Target, a CheW-like domain-containing protein from Alphaproteobacteria (possibly a single domain of it): MASLQIIIFDVCGTACALHRSAVREFLPLPRLWRPPAMPRPVAGFFNLGGDAVPVLRLDVLFGLQKAEDAPEADLYRHLILIGAGGSAGPSALLVDRVLDVATVNAAQLSDVKQAETLNGCVEAEVTWGDRLVHLLSAERILLREEQQALAELGRQAQSRLDEWAVSA

Starting minibinder: MSDYFGFRDEDYSEDDRIYEEFLRALRERFRALWRRVDPDDDDDIRRLIRAFDRLSEEAVEEYRRRLRERR

A model of the two together, with the target as the first chain:
């Protein structure tokens, strides 16, 4: 009955999706600030309109990470900008490629067992063509302890960004 | 200044600056396309996704060409 619009993307050969409403825009991957001692899934931060925005590596979160790629590989990878829940600002997800958009019926979604899913953030699965697509919950991509560590790093990144804005 | 750019640190290089110039230009073209998309029309969004891929590939090839010329 209800229709869902989803954005489908690739993470190391695994097809994932987000609700279209969670996606604010697609961005190319800029140069990132990489503080020491980041949680492994954090690739760094970039400046978006004066705000330091964290970039999250979904391949790392899902345990699918390849060995470190050649520097040129990053030029083809994209960011999916998502809105934050609660008090956190926006975040960007680093993916290999945005693949498609689809409208599916909610009845086509199948339930998943949280303990057996990618970092526990898969809310449903749906078949798209001959592929199984993992529909992610943007709100659940990070565990609470990771959220806390990211918030602390975000304050550092914002302070550094503010220094550059003043000197510019 | 720009509402999109990377961070500068002690490792920020001329290559990083050139890369950011390409990315800023690319994003402005992409934002222009995004503003014209009907958010309820899958075909519009699909065309945007394909356009973004094509524009990204063009930017990468031009960036690679510029790097080769600097050597």
């Amino acid at each position: 009955m209800a229709s869902l619009q989803i954005i489908i993307f690739d993470v190391c050969g695994t097809a994932c999706a987000l609700h279209r409403s969670a996606v604010r825009e697609f961005l190319p991957l800029p140069r990132l600030w990489r503080p020491p001692a980041m949680p492994r899934p954090v690739a760094g931060f970039f400046n978006l309109g004066g705000d330091a925005v964290p970039v999250l590596r979904l391949d790392v979160l899902f345990g699918l990470q390849k060995a470190e790629d050649a520097p040129e590989a990053d030029l083809y990878r994209h960011l999916i900008l998502i809105g934050a829940g609660g008090s956190a600002g926006p975040s960007a997800l680093l993916v290999d490629r945005v693949l498609d958009v689809a409208t599916v019926n909610a009845a086509q979604l199948s339930d998943v067992k949280q303990a057996e899913t990618l970092n526990g953030c898969v809310e449903a699965e749906v078949t798209w063509g001959d592929r199984l697509v993992h529909l992610l919950s943007a709100e659940r991509i990070l565990l609470r302890e990771e959220q806390q560590a990211l918030a602390e790093l975000g304050r550092q990144a914002q302070s550094r960004l503010d220094e550059w804005a003043v000197s510019a | 200044m720009s509402d999109y750019f990377g961070f500068r640190d002690e490792d920020y290089s001329e290559d990083d600056r050139i890369y950011e110039e390409f990315l800023r230009a690319l994003r402005e073209r992409f934002r222009a396309l995004w503003r014209r998309v009907d958010p309820d029309d899958d075909d519009d969004i699909r065309r945007l996704i394909r356009a973004f891929d094509r524009l990204s590939e063009e930017a990468v090839e031009e960036y690679r060409r510029r790097l080769r010329e600097r050597r």

The site spans target strands carrying E25 to L27, F45 to L48 and R97 to T103, the loop from P28 to W33, and helical residues including L75, Y76 and L161. The binder meets it with an N-terminal loop and two helices. All structures and binding effects here are computed estimates, untested by experiment. Each design is compared with the baseline, the best design so far, initially the starting sequence.

Problem. How does the binder fare with D to I at position 16, R to N at 31, I to V at 45 and F to Q at 52?

Solution. It is predicted to bind worse. Binder F52 lay against target F26, L27, P28 and H78, whereas polar glutamine keeps only F26. Binder I16 cannot form aspartate's salt bridge to target R31. Either loss could matter, and the starting baseline stays.

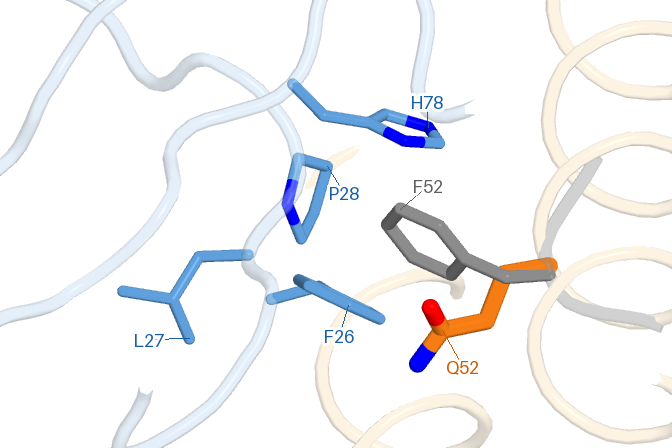
F to Q at position 52 beside target F26, L27, P28 and H78, with the old side chain gray, the new one orange and the target's residues blue. Throughout, dashed lines are the polar contacts of just the one model drawn; some don't hold up in repeat predictions, and the text doesn't count them.

Problem. What follows from F to H at position 5, F to Y at 7, I to V at 49 and F to Y at 52?

Solution. Predicted binding is much weaker. Binder H5 and Y7 add hydrogen bonds to target N47 and the A157 backbone, but binder V49 loses target F26, and Y52 retains only that residue. The new polar bonds apparently cannot offset the lost hydrophobic packing.

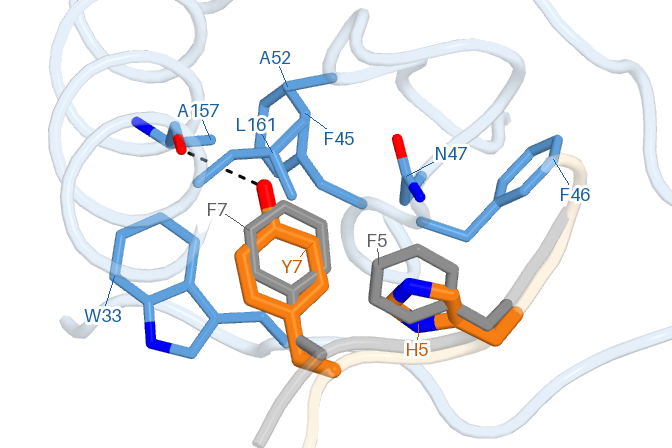
F to Y at position 7 and F to H at 5, with target W33, F45, F46, N47 and L161.

Problem. What happens with F to W at position 7, D to E at 16, R to Y at 27 and Y to F at 63?

Solution. The modelled interface is about as good, so the baseline stands. Binder W7 reaches further, to target L32 and R160, while binder Y27 gives up a salt bridge to target E25 and binder D9 loses its own to target R31. Gains and losses may cancel.

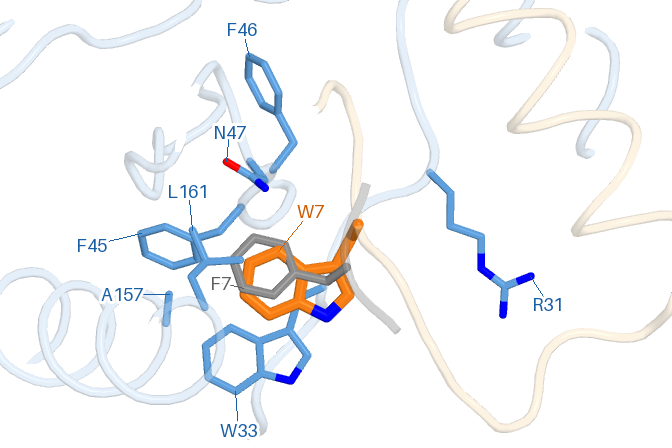
F to W at position 7, with target W33, F45, F46 and L161.

Problem. How does the calculation treat D to G at position 11 with Y to L at 12?

Solution. It shows no real preference. Both binder loop residues only grazed target R31, and their replacements make no lasting contact, so there is probably little to lose.

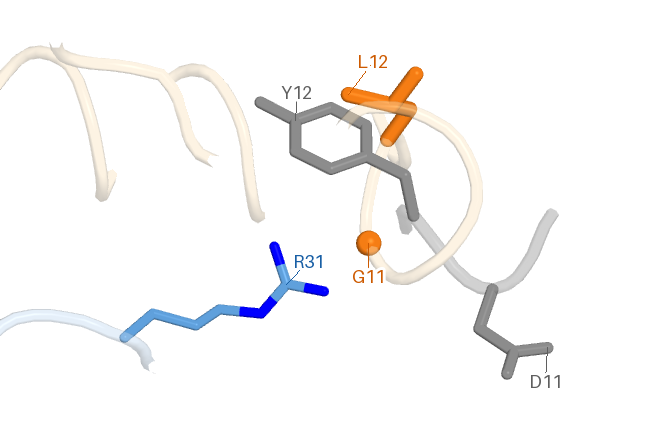
Y to L at position 12 and D to G at 11 near target R31, with the old binder overlaid on the new pose.

Problem. What comes of Y to I at position 4, I to V at 49, F to W at 52 and D to G at 53?

Solution. The modelled interface deteriorates sharply. Binder V49 only brushes the target F26, V98 and D100 that isoleucine rested against, and W52 loses target H78. Binder G53 removes the salt bridge to target R97 and may also loosen the helix. No single substitution can be blamed.

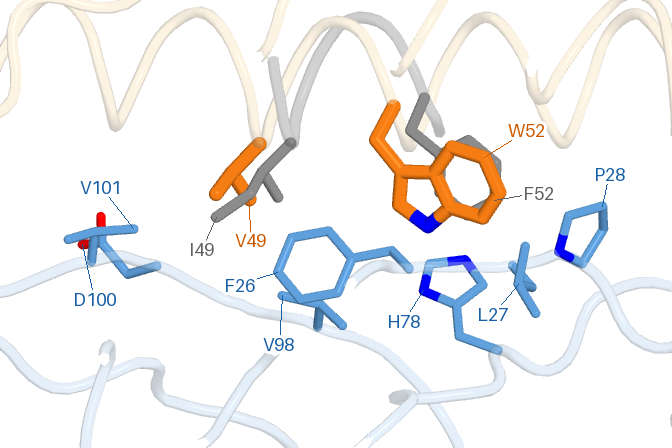
I to V at position 49 and F to W at 52, with target F26, L27, P28, H78 and V98.

Problem. What does Y to Q at position 12 do alone?

Solution. Predicted binding is essentially unchanged. Only a glancing contact with target R31 disappears, again suggesting a tolerant position. The starting design remains the baseline.

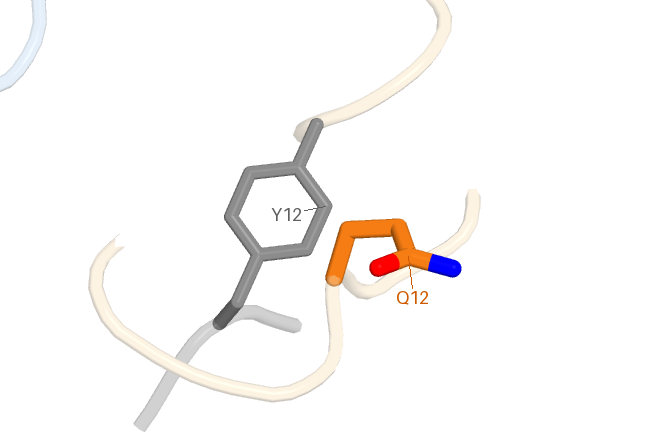
Y to Q at position 12, with the old binder overlaid on the new pose and no target residue close enough to draw.

Problem. What is the effect of F to L at position 5 with F to W at 7?

Solution. The design is predicted to bind more tightly and becomes the baseline. Binder L5 keeps the backbone hydrogen bond to target N47 and adds packing against P30 and F46. Binder W7 stays among target W33, F45, F46 and L161, extends to L32 and R160, and hydrogen-bonds to target R31 through its backbone. The pair plausibly covers this hydrophobic patch more fully, though their shares cannot be separated.

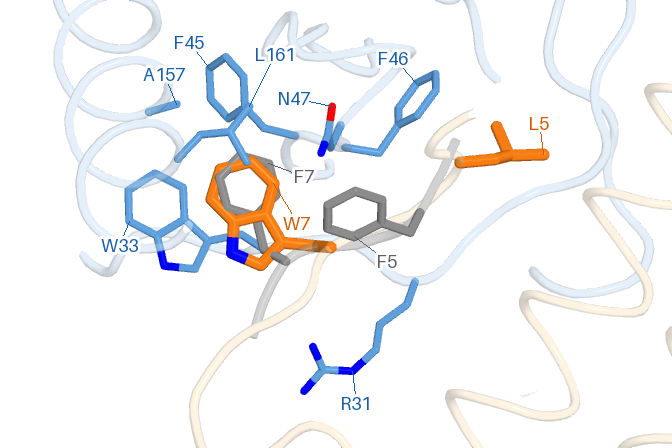
F to W at position 7 and F to L at 5, with target R31, W33, F45, F46 and L161.

Problem. How do F to K at position 30 and F to M at 52 compare with this baseline?

Solution. They are strongly disfavored by the calculation. The pose moves, binder M52 loses target L27 and P28, and binder K30 trades target F26 for P28 and H78. Flexible chains seem poor replacements for two rings beside target F26.

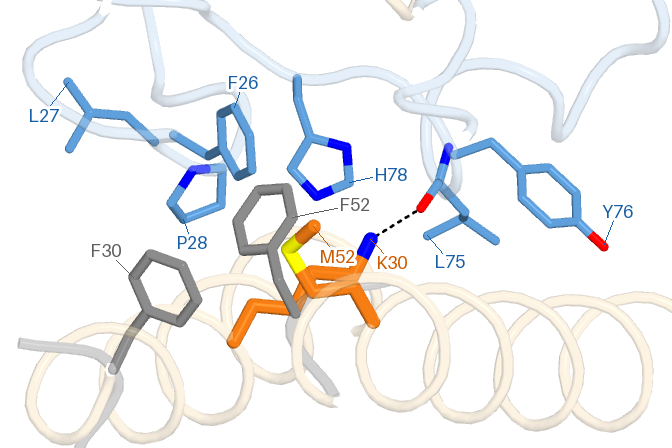
F to M at position 52 and F to K at 30, with target F26, L27, P28 and H78.

Problem. What results from D to E at position 42?

Solution. The binder is predicted to bind far more weakly. Its D42 hydrogen-bonded to target Q5 and to both the side chain and backbone of T103. Glutamate keeps a bond to T103 but loses Q5 and the backbone. Since the charge is the same, the extra length is the likely problem.

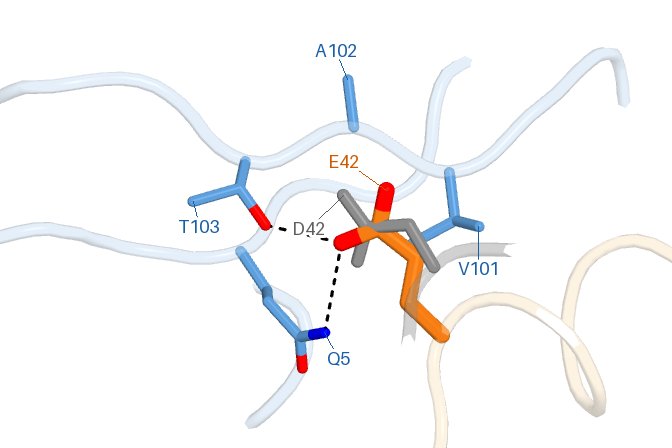
D to E at position 42, with target Q5, V101, A102 and T103.

Problem. What about D to G at position 40?

Solution. The modelled interface improves, and G40 is carried forward. Either residue only skims target Q5, so the contacts do not explain the gain. Glycine may ease the turn into the binder's second helix.

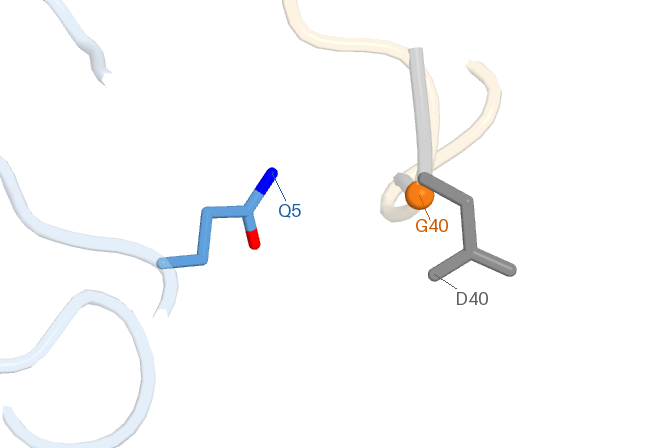
D to G at position 40, near target Q5.

Problem. How does D to M at position 9 turn out?

Solution. Predicted binding is far weaker. Binder D9 formed a salt bridge with target R31, whereas uncharged methionine merely grazes target R160 and W164. The charge pair probably helps anchor the loop.

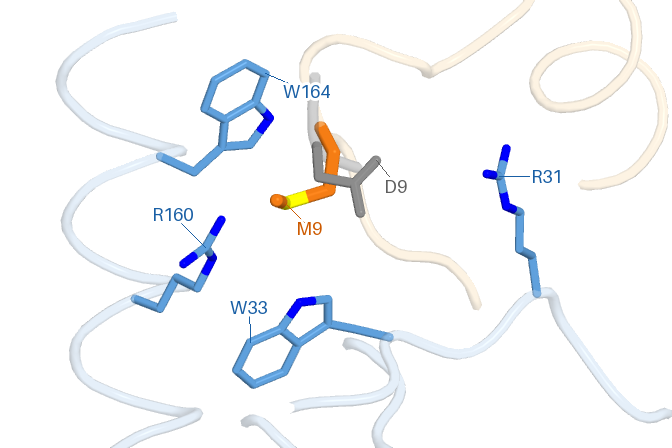
D to M at position 9, with target R31, W33, R160 and W164.

Problem. What is the outcome of F to M at position 30, D to N at 42, I to V at 45 and S to T at 56?

Solution. The calculation favors this design, and all four substitutions enter the baseline. Binder N42, similar in size to aspartate, keeps hydrogen bonds to target Q5 and T103. Binder T56 gains packing against target Y76, and V45 retains target V101. Binder M30 leaves target F26, which binder L48 now meets. The credit belongs to the set.

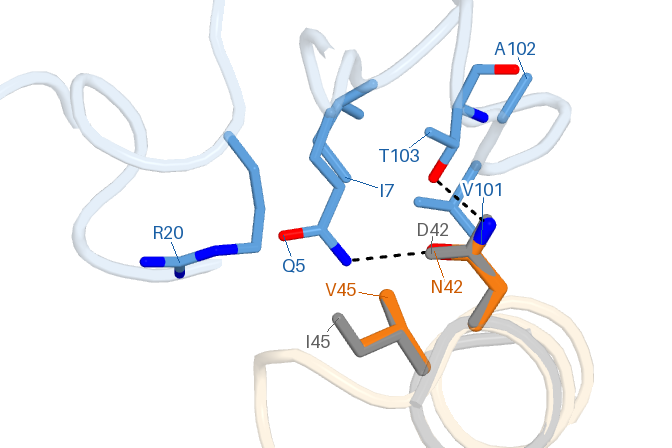
D to N at position 42 and I to V at 45, with target Q5, R20, V101 and T103.

Problem. What follows from L to S at position 23, L to R at 26, R to Q at 46 and R to A at 64?

Solution. The design is predicted to bind much worse. Binder S23 gives up leucine's packing against target P28 and P30, Q46 loses the salt bridge to target D100, and A64 abandons target E72 and Y76. The pose shifts, perhaps because several anchors go together.

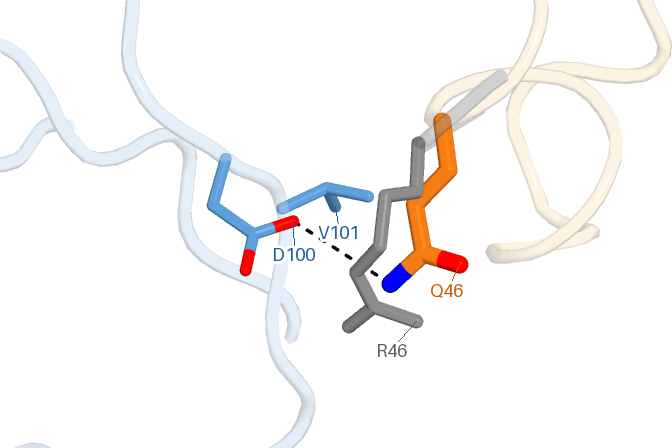
R to Q at position 46, with target D100 and V101.

Problem. How do G to E at position 6, Y to I at 12, I to L at 49 and R to K at 64 fare?

Solution. The modelled interface deteriorates greatly. Binder E6 loses glycine's backbone hydrogen bond to target N47. Binder K64 keeps the salt bridge to target E72 but loses Y76. With binder L49 touching the same residues as isoleucine, positions 6 and 64 are the more visible suspects.

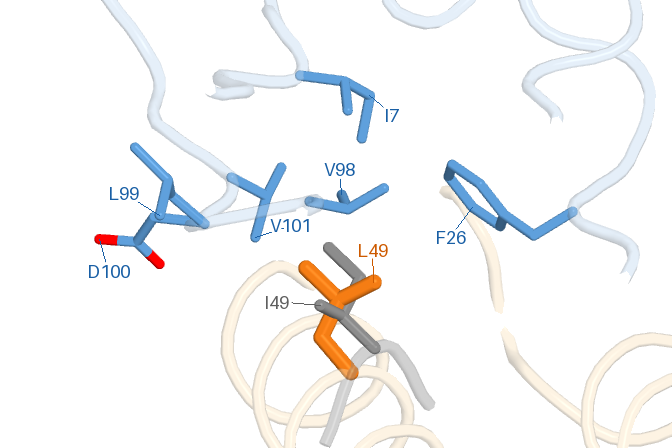
I to L at position 49, with target F26, V98 and D100.

Problem. What does G to N at position 6 do alone?

Solution. Predicted binding is weaker. Binder N6 hydrogen-bonds to the backbone of target R31, but the bond to target N47 passes to binder L5, and binder Y4 loses its backbone bond to target G49. A side chain here seems to disturb the loop's alignment.

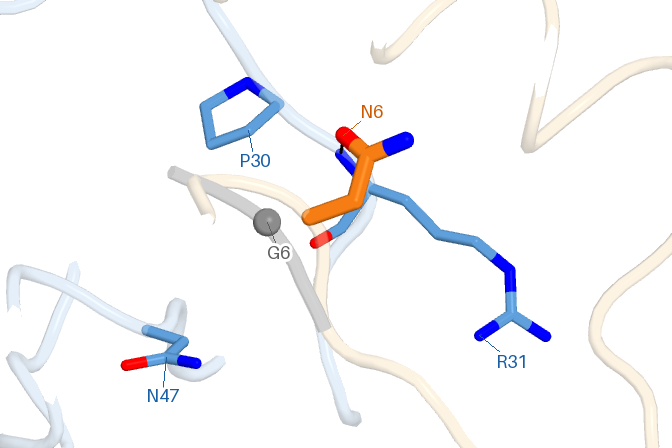
G to N at position 6, with target P30, R31 and N47.

Problem. What happens with S to R at position 2 and D to M at 9?

Solution. The pair is disfavored by the calculation. Binder R2, like serine, hardly reaches target G49. Binder M9 now rests against target W33, which apparently does not repay the lost salt bridge to target R31.

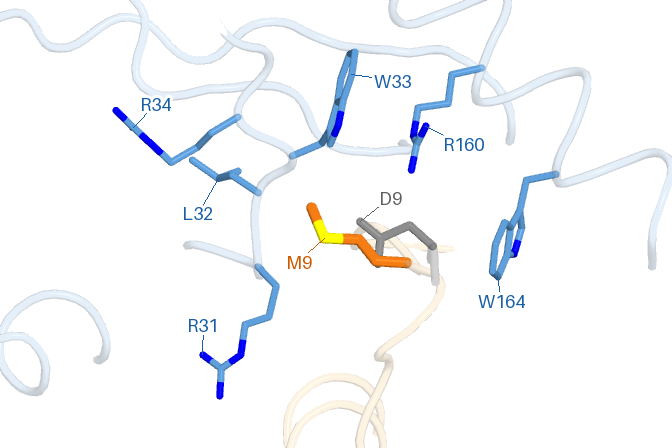
D to M at position 9, with target R31, W33 and W164.

The best design carries L5, W7, M30, G40, N42, V45 and T56, and is predicted to bind far better than the start.

Final sequence: MSDYLGWRDEDYSEDDRIYEEFLRALRERMRALWRRVDPGDNDDVRRLIRAFDRLTEEAVEEYRRRLRERR

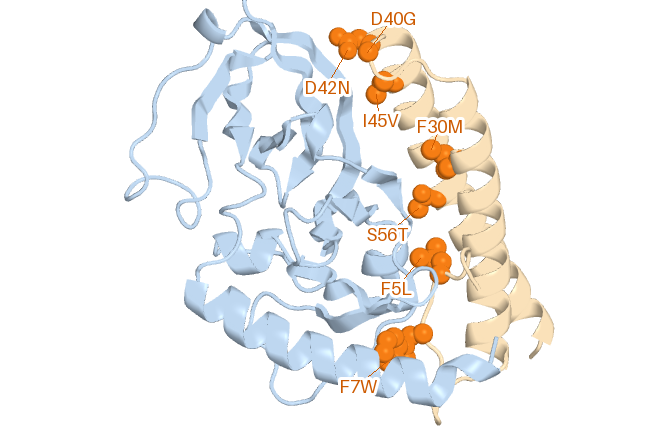
The final complex, with the target pale blue, the binder pale orange and side chains that differ from the start as orange spheres.

The predictions favor hydrophobic side chains on the patch around target W33, F45 and F46, best supplied by binder L5 and W7 together. Beside them, they favor glycine at binder position 6 for backbone pairing with target N47, and aspartate at 9 facing target R31. Position 42 suits a short polar residue that reaches target Q5 and T103, and position 40 prefers glycine to aspartate. Position 12 is tolerant.

Along the helices, the favored design keeps binder F52 and I49 against target F26, L23 against target P28 and P30, and R46, D53 and R64 paired with target D100, R97 and E72. Designs replacing these were all disfavored, though always with other substitutions present. The predictions argue against lengthening position 42, adding a side chain at 6, removing the charge at 9, or trading hydrophobic packing for extra hydrogen bonds.